# Tuning a minibinder against monkeypox virus protein OPG091

The target is protein OPG091 from monkeypox virus: MDPVNFIKTYAPRGSIIFINYAMSLTSHLNPSIEKHVGIYYGTLLSEHLVVESTYRKGVRIVPLDRFFEGYLSAKVYMLENIQVMKIAADMSLTLLGIPYGFGHDRMYCFKLVAECYKNAGIDTSSKRILGKDIFLSQNFTDDNRWIKIYDSNNLTFWQIDYLKG

The starting minibinder: SYFKKYKISYKKMEKDELIVILEYIYESAKNNVENPKDLKKLLRAVKKQKKKVKKGEEIDDDDILDIIKKSLKYLIKRNGKSEKLYDKLFGD

Backbone model:
């Protein structure tokens, strides 16, 4: 099952979607981003929507199909507490329009997710790198509160029964 | 306040993105605002802004921000004692 159809069918609102893209860059304006994350907003106006932060647009909301353009692999994670997830998804809209970046007043993709969940009462650990606290994909995937429900590199039917609950 | 920390311009957003935000606020208000007078007032404000966006009229960022703040107030209240979160988002 492809990731778009999986998410449309099974993923709760607030699920976080990790994707890897093929690297394609302008060398001086857009640094290489191998990994990316978005938060699944859910359905509105018959569209399945994701909130993300991209280099060119900052924090924006896009259709799920557009979020997946050019992807190589995808993983989807959720929490047990669906109410926390709903709050995080709702709070993601308050961050729309924030410019991309690593500065205090900027929002890169992993920081976006960490901020949404902080607003829902879930603190994400960070790594200290060159004197700065930085959020990476490992800060979510190594946290045992996050449950992987989809992995495009392992397409066996392993997690459908979990989502039926 | 988070809103003072970030430079957000709703008037510069693409029309479709702003409509999504306004439709979300409309649906969230119906689910989270218990007082009928407060709900009616918030929905009327949202509908006014949605019409302006659809007509291509210029959007005032403060009007959109006010609607978002009001919607978040009810969302936070509905989900329990998150007064610390409210103060963090809207406090001086």
């Amino acid at each position: 099952m492809d990731p778009v159809n999986f998410i449309k069918t099974y993923a709760p609102r607030g699920s976080i979607i990790f994707i890897n893209y093929a690297m394609s860059l302008t060398s001086h304006l857009n640094p290489s981003i191998e990994k990316h994350v978005g938060i699944y907003y859910g359905t509105l106006l018959s569209e399945h929507l994701v909130v993300e932060s991209t280099y060119r647009k900052g924090v924006r909301i896009v259709p799920l199909d557009r979020f997946f353009e050019g992807y190589l692999s995808a993983k989807v994670y959720m929490l047990e507490n669906i109410q926390v997830m709903k709050i995080a998804a709702d709070m993601s809209l308050t961050l729309l329009g924030i410019p991309y970046g690593f500065g205090h007043d900027r929002m890169y993709c992993f920081k976006l997710v960490a901020e949404c969940y902080k607003n829902a009462g879930i603190d994400t650990s960070s790594k200290r790198i060159l004197g700065k606290d930085i959020f990476l994909s490992q800060n979510f995937t190594d946290d045992n509160r996050w449950i992987k429900i989809y992995d495009s590199n392992n397409l066996t039917f392993w997690q459908i029964d979990y989502l039926k609950g | 306040s988070y809103f003072k920390k970030y430079k957000i311009s709703y008037k510069k957003m693409e029309k479709d993105e702003l409509i999504v935000i306004l439709e979300y606020i409309y649906e969230s208000a119906k689910n989270n605002v218990e007082n009928p007078k407060d709900l009616k007032k918030l929905l009327r404000a949202v509908k006014k802004q949605k019409k302006k966006v659809k007509k291509g009229e210029e959007i005032d960022d403060d009007d959109i921000l006010d609607i978002i703040k009001k919607s978040l107030k009810y969302l936070i209240k509905r989900n329990g004692k998150s007064e610390k979160l409210y103060d963090k988002l809207f406090g001086d």

Nothing here is measured; every structure and outcome is a computed prediction.

## L89Y

By the model's reckoning, L89Y binds as poorly as the starting design, our first reference. The substitution puts a larger, aromatic side chain in binder helix 5, but neither version docks convincingly, so there are no contacts to compare.

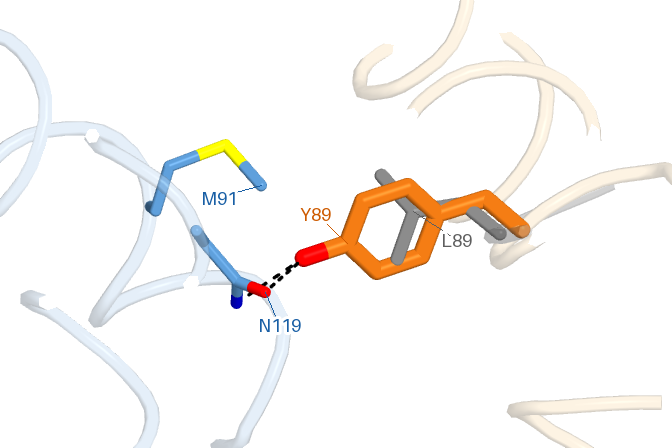
L89Y near target Met91 and Asn119, with the old side chain gray, the new one orange and target residues blue. These views use one predicted model apiece and draw its polar contacts as dashes; only those that persist from model to model count as bonds in the text.

## K7R/E23D/L75Y

If tested, K7R/E23D/L75Y is expected to come out level with the reference. The mutant keeps a loop's positive charge, shortens an acid in helix 2 and adds a ring to helix 4, yet still finds no reliable binding position.

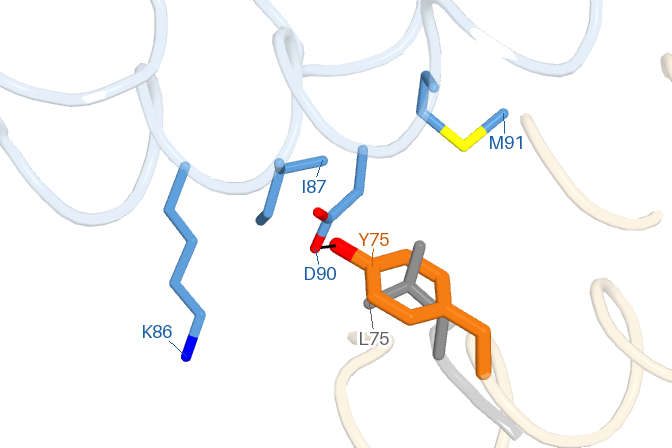
L75Y beside target Lys86, Ile87, Asp90 and Met91.

## F3Q/I8N/V20L

Predicted affinity for F3Q/I8N/V20L stays in the same poor class. Polar amides replace hydrophobic side chains in binder helix 1 and the following loop, while a helix 2 valine grows to leucine. Docking remains uncertain, and the start is still the reference.

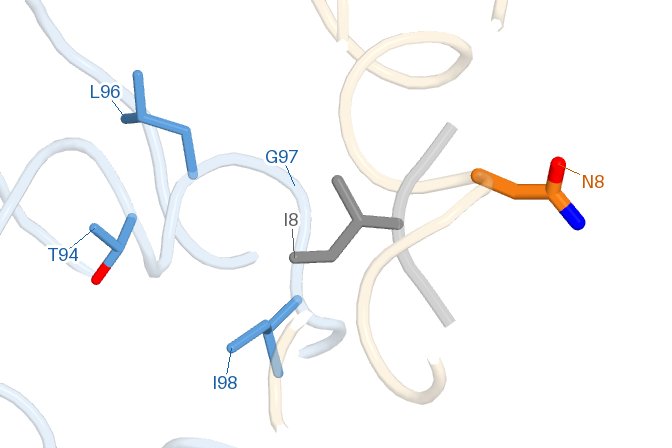
I8N with target Thr94, Leu96, Gly97 and Ile98.

## I21L/I68Y/L72F

With I21L/I68Y/L72F, the binder's predicted affinity rises sharply, and a well-defined complex appears. On binder helix 4, Tyr68 rests against target Thr94 and Phe72 against target Met91. On helix 2, Leu21 just grazes target Leu93.

The broad rings plausibly cover this target helix better than the smaller aliphatic side chains, although no single substitution can take the credit. All three carry forward in the new reference.

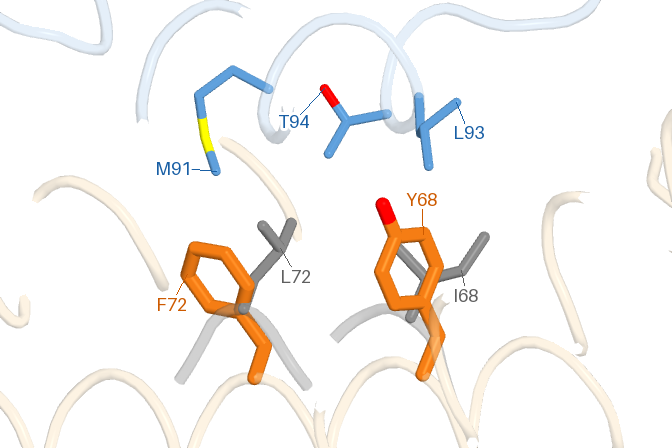
L72F and I68Y facing target Met91, Leu93 and Thr94.

## E17D/E23D

Modelled binding strength for E17D/E23D seems about level with the reference, which stays. Both helix 2 acids lose a carbon and some reach. Binder Asp17 still meets target Arg60 but gives up the packing and backbone hydrogen bond with Ile61. Binder Asp23 keeps target Leu45 and loses Leu44. New contacts elsewhere, such as binder Tyr24 against target Tyr41, may compensate.

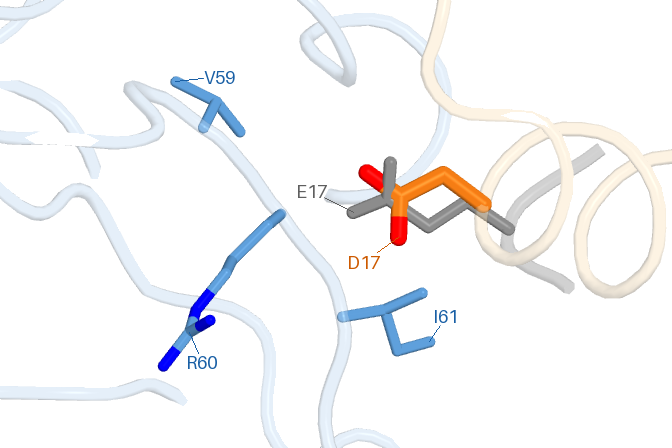
E17D alongside target Val59, Arg60 and Ile61.

## E17N

Engineering in E17N is predicted to give the target a far tighter partner, and this mutant becomes the reference. Like the glutamate before it, Asn17 on binder helix 2 lies against target Arg60 and Ile61 and hydrogen-bonds to the Ile61 backbone.

These unchanged contacts don't explain the gain. One possibility is that a neutral amide sheds its water more readily than a carboxylate as it approaches the target strand.

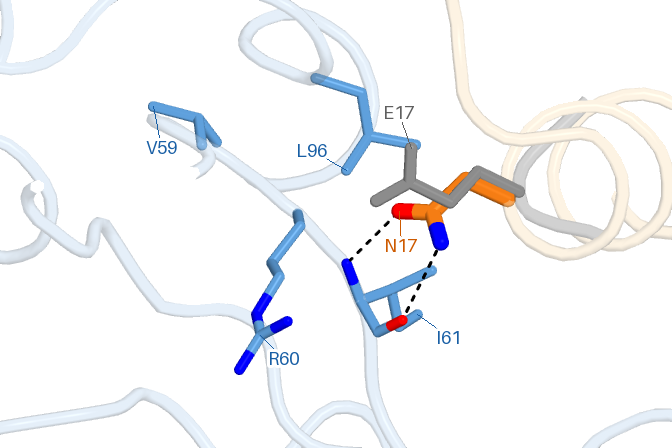
E17N with target Val59, Arg60, Ile61 and Leu96.

## M13L/V20L

The model reckons M13L/V20L a far weaker binder than the reference. In a binder loop, Leu13 keeps methionine's contact with target Leu96 and adds Gly97. On helix 2, Leu20 reaches target Leu44 and Leu45 as well as valine's partners, Leu49 and Ile61.

However, binder Glu23 loses target Leu44, and binder Tyr68 loses its hydrogen bond to the target Thr94 backbone. Extra bulk may be shifting the binder, though either substitution could be responsible.

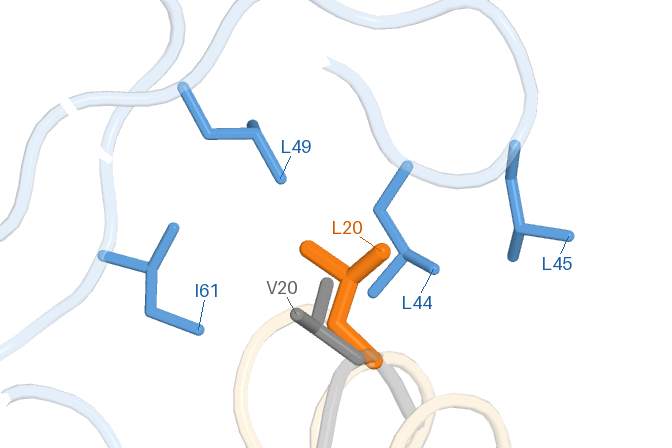
V20L among target Leu44, Leu45, Leu49 and Ile61.

## E23D

Tested alone, E23D is expected to fall behind the reference. The shorter helix 2 side chain again holds target Leu45 but lets go of Leu44. Nearby, binder Val20 parts from target Leu49, and binder Tyr24 from target Asp90. This thinner packing apparently outweighs a new salt bridge between binder Glu14 and target Arg60.

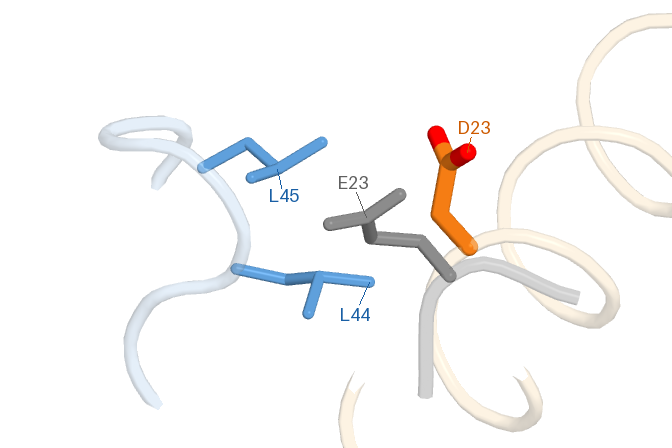
E23D next to target Leu44 and Leu45.

## E23D/K81L

Predicted affinity for E23D/K81L moves into a better class, and both substitutions join the reference. In a binder loop, Leu81 touches target Ile87 just as lysine did, while Asp23 this time retains both target Leu44 and Leu45. Hydrogen bonds form from binder Tyr24 to target Asp90 and from binder Asn79 to target Gln83.

Since E23D alone does worse on the same background, the comparison points to K81L. An uncharged leucine is probably a better neighbor for the hydrophobic isoleucine.

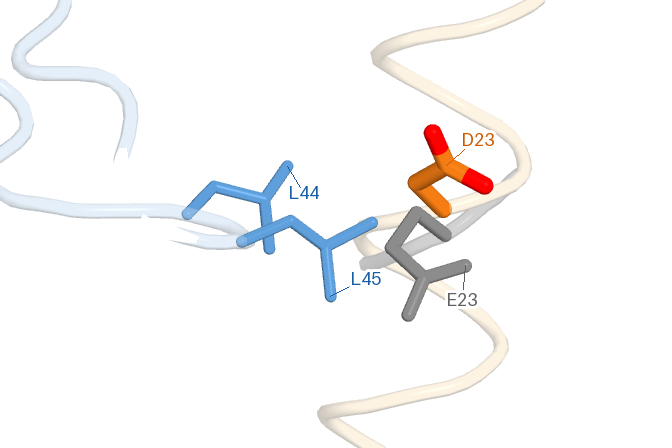
E23D in the double mutant, with target Leu44 and Leu45.

## K88L

When the binder is modified by K88L, its computed affinity falls below the reference's. Lys88, on binder helix 5, forms a salt bridge with target Glu115 and a hydrogen bond with target Asn119. Leucine can make neither and only brushes the asparagine. This lysine faces polar partners, so its charged tip seems worth keeping.

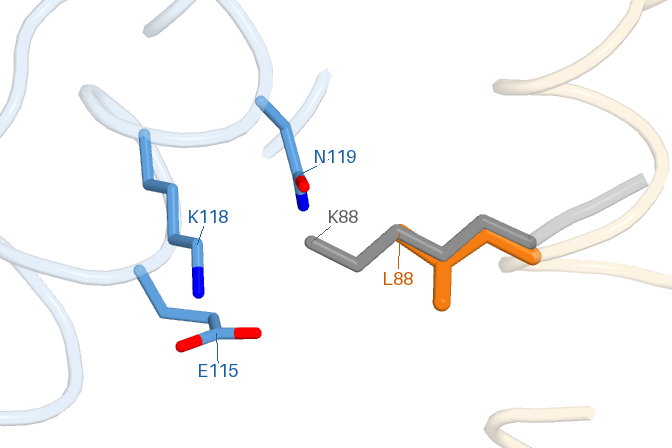
K88L opposite target Glu115, Lys118 and Asn119.

## L21W/Y24F

Modelled binding for L21W/Y24F looks far weaker than for the reference. Before the change, binder Leu21 skims target Leu93 and Leu96, while binder Tyr24 sits against target Tyr41, Asp90 and Leu93 and hydrogen-bonds to the aspartate. Afterward, no dependable complex forms. Tryptophan's bulk on helix 2, the missing tyrosine hydroxyl or both could be the cause.

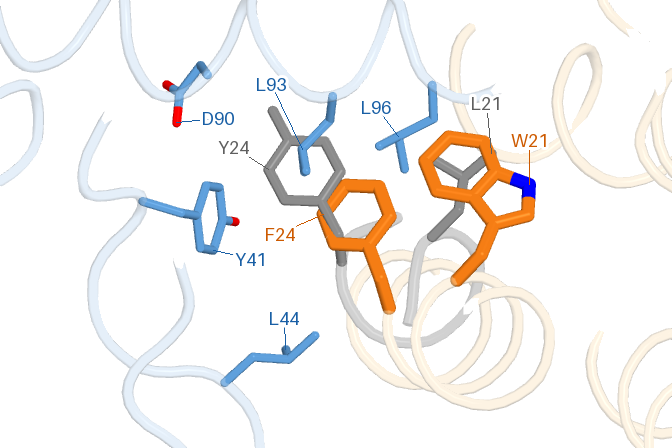
Y24F and L21W with target Tyr41, Leu44, Asp90, Leu93 and Leu96.

## K5H

With K5H built in, the target is predicted to find the binder an essentially unchanged partner. Lys5 on binder helix 1 makes only glancing contact with target His104 and Asp105. The new histidine settles against His104 and hydrogen-bonds to its backbone, but the closer contact brings no clear benefit, and the reference keeps lysine.

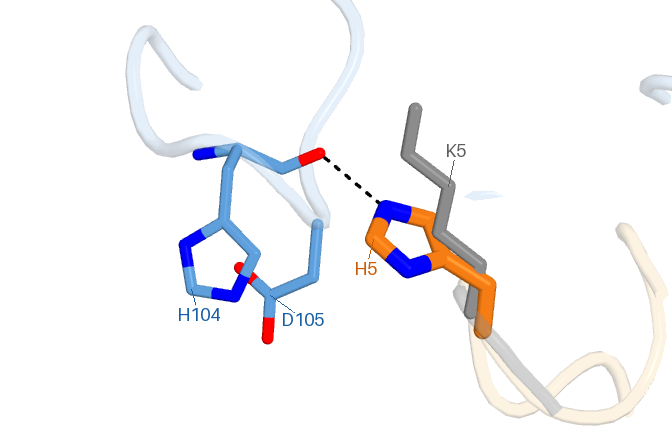
K5H near target His104 and Asp105.

## N17D/L21T

By the model's reckoning, N17D/L21T binds far more weakly than the reference and can no longer be placed reliably. On binder helix 2, aspartate replaces the amide that hydrogen-bonds to the target Ile61 backbone, and a small, polar threonine replaces the leucine near target Leu93 and Leu96. The loss fits the earlier preference for a neutral residue 17, but threonine, a poor helix former, may contribute too.

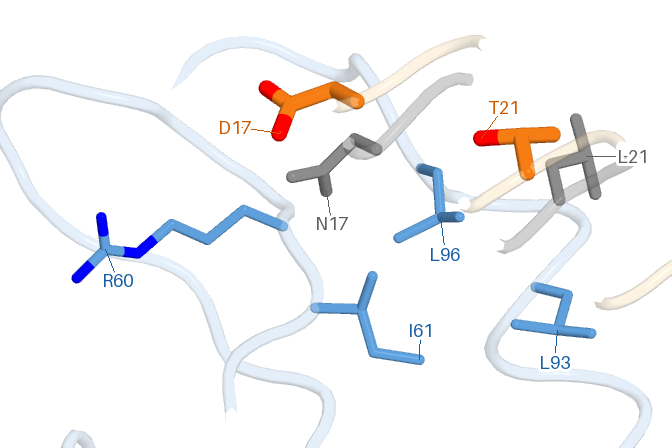
N17D and L21T with target Arg60, Ile61, Leu93 and Leu96.

## Y6M

In a test, Y6M is expected to finish about level with the reference. Tyr6 on binder helix 1 lies against target loop residues Ile98, Asp105 and Met107, and methionine keeps all but Met107. A flexible hydrophobic chain appears to be an adequate stand-in for the ring, though it is not carried forward.

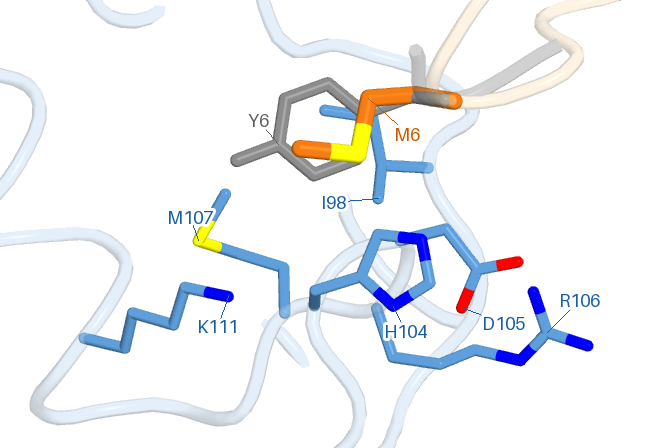
Y6M amid target residues including Ile98, Asp105 and Met107.

## F72W

Predicted affinity for F72W drops into a lower class than the reference. Either ring on binder helix 4 contacts target Met91, but with tryptophan, binder Tyr24 and Asn79 lose their hydrogen bonds to target Asp90 and Gln83. Binder Tyr68 also switches its bond from the backbone of target Thr94 to the side chain. The larger ring may nudge the binder out of its preferred seat.

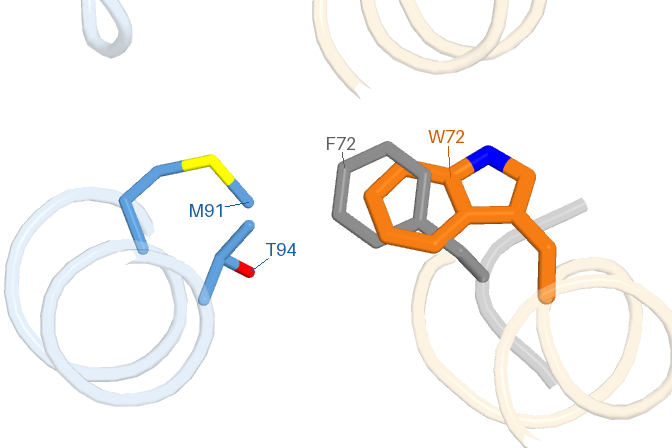
F72W beside target Met91 and Thr94.

## Y6W

Modifying the binder with Y6W lowers its computed affinity relative to the reference. Trp6 keeps tyrosine's partners and extends to target Lys111 and Glu115. Meanwhile its helix 1 neighbor, binder Tyr2, moves to target Thr94, abandoning target Leu95 and a hydrogen bond with Glu115. Tryptophan seems to gain its contacts at that neighbor's expense.

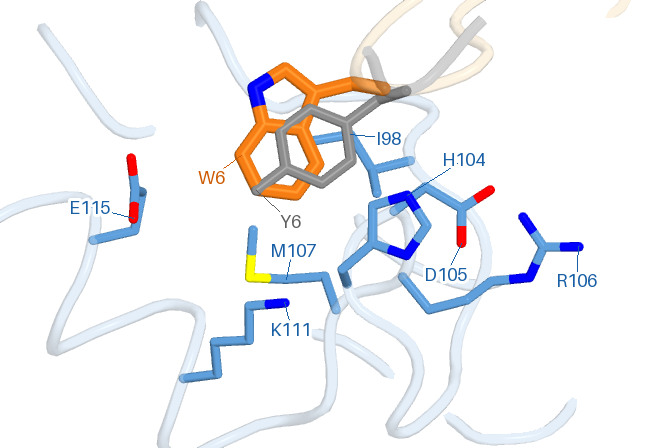
Y6W with target residues including Ile98, Met107, Lys111 and Glu115.

## Y6N/D23V/Y24I

Modelled binding strength for Y6N/D23V/Y24I appears far below the reference's, with no trustworthy docking. The binder loses the Tyr6 ring that meets target Ile98 and Met107, and the Tyr24 ring that meets target Tyr41, Asp90 and Leu93. It also gains adjacent beta-branched residues, which could destabilize helix 2. These effects cannot be separated here.

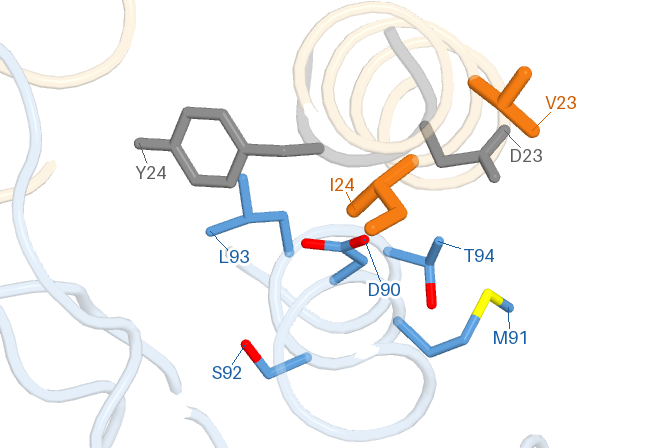
Y24I and D23V near target Asp90 through Thr94, with the old binder laid onto the new pose.

## L75Y

Engineering in L75Y is predicted to make the binder a tighter partner, and the mutant becomes the reference. Leu75 on binder helix 4 hardly reaches target Asp90 and Met91. Tyrosine lies against both and hydrogen-bonds to Asp90, which gives up its bond to binder Tyr24. A ring tipped with a hydroxyl seems well matched to a methionine beside an acid.

The same substitution shows no benefit within K7R/E23D/L75Y, perhaps because that mutant has no settled interface to build on.

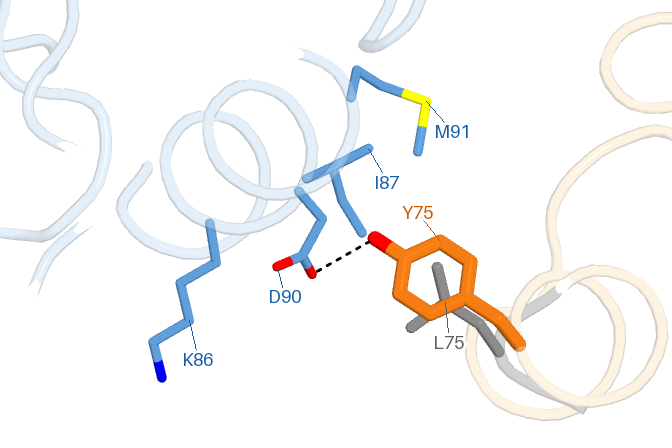
L75Y facing target Lys86, Ile87, Asp90 and Met91.

## What OPG091 wants from a binder

The best design overall carries E17N/I21L/E23D/I68Y/L72F/L75Y/K81L and is predicted to bind far better than the start.

Its sequence: SYFKKYKISYKKMEKDNLIVLLDYIYESAKNNVENPKDLKKLLRAVKKQKKKVKKGEEIDDDDILDIYKKSFKYYIKRNGLSEKLYDKLFGD

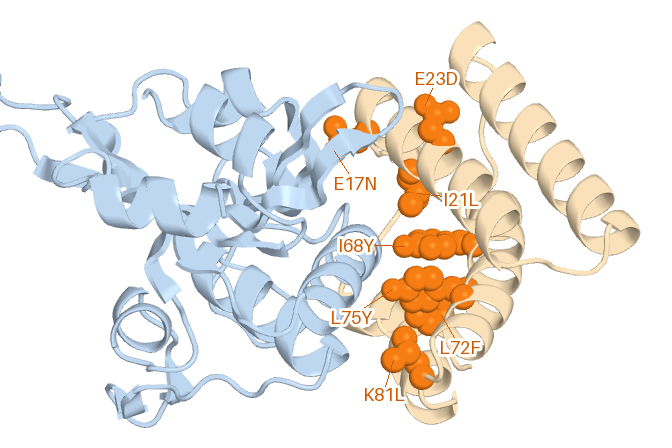
The whole final complex, with the target pale blue, the binder pale orange and side chains that differ from the start as orange spheres.

The predictions favor an aromatic face on binder helix 4, with Tyr68, Phe72 and Tyr75 covering target Thr94, Met91 and Asp90, and both tyrosines making hydrogen bonds. Just beyond that helix, they prefer hydrophobic Leu81 to lysine against target Ile87.

On binder helix 2, they favor neutral Asn17 at the target Ile61 backbone. Val20, Leu21 and Tyr24 look safest left alone, although that evidence comes from combined substitutions. Elsewhere, binder position 88 is best served by a positive charge facing target Glu115, which also hydrogen-bonds to binder Tyr2. Binder position 6 accepts tyrosine or methionine against target Ile98.

The models disfavor tryptophan at binder positions 6 and 72, an acid at 17, leucine at 88 and shortening Glu23 on its own. Added bulk looks useful only where it suits the target's local chemistry and leaves the rest of the interface largely in place.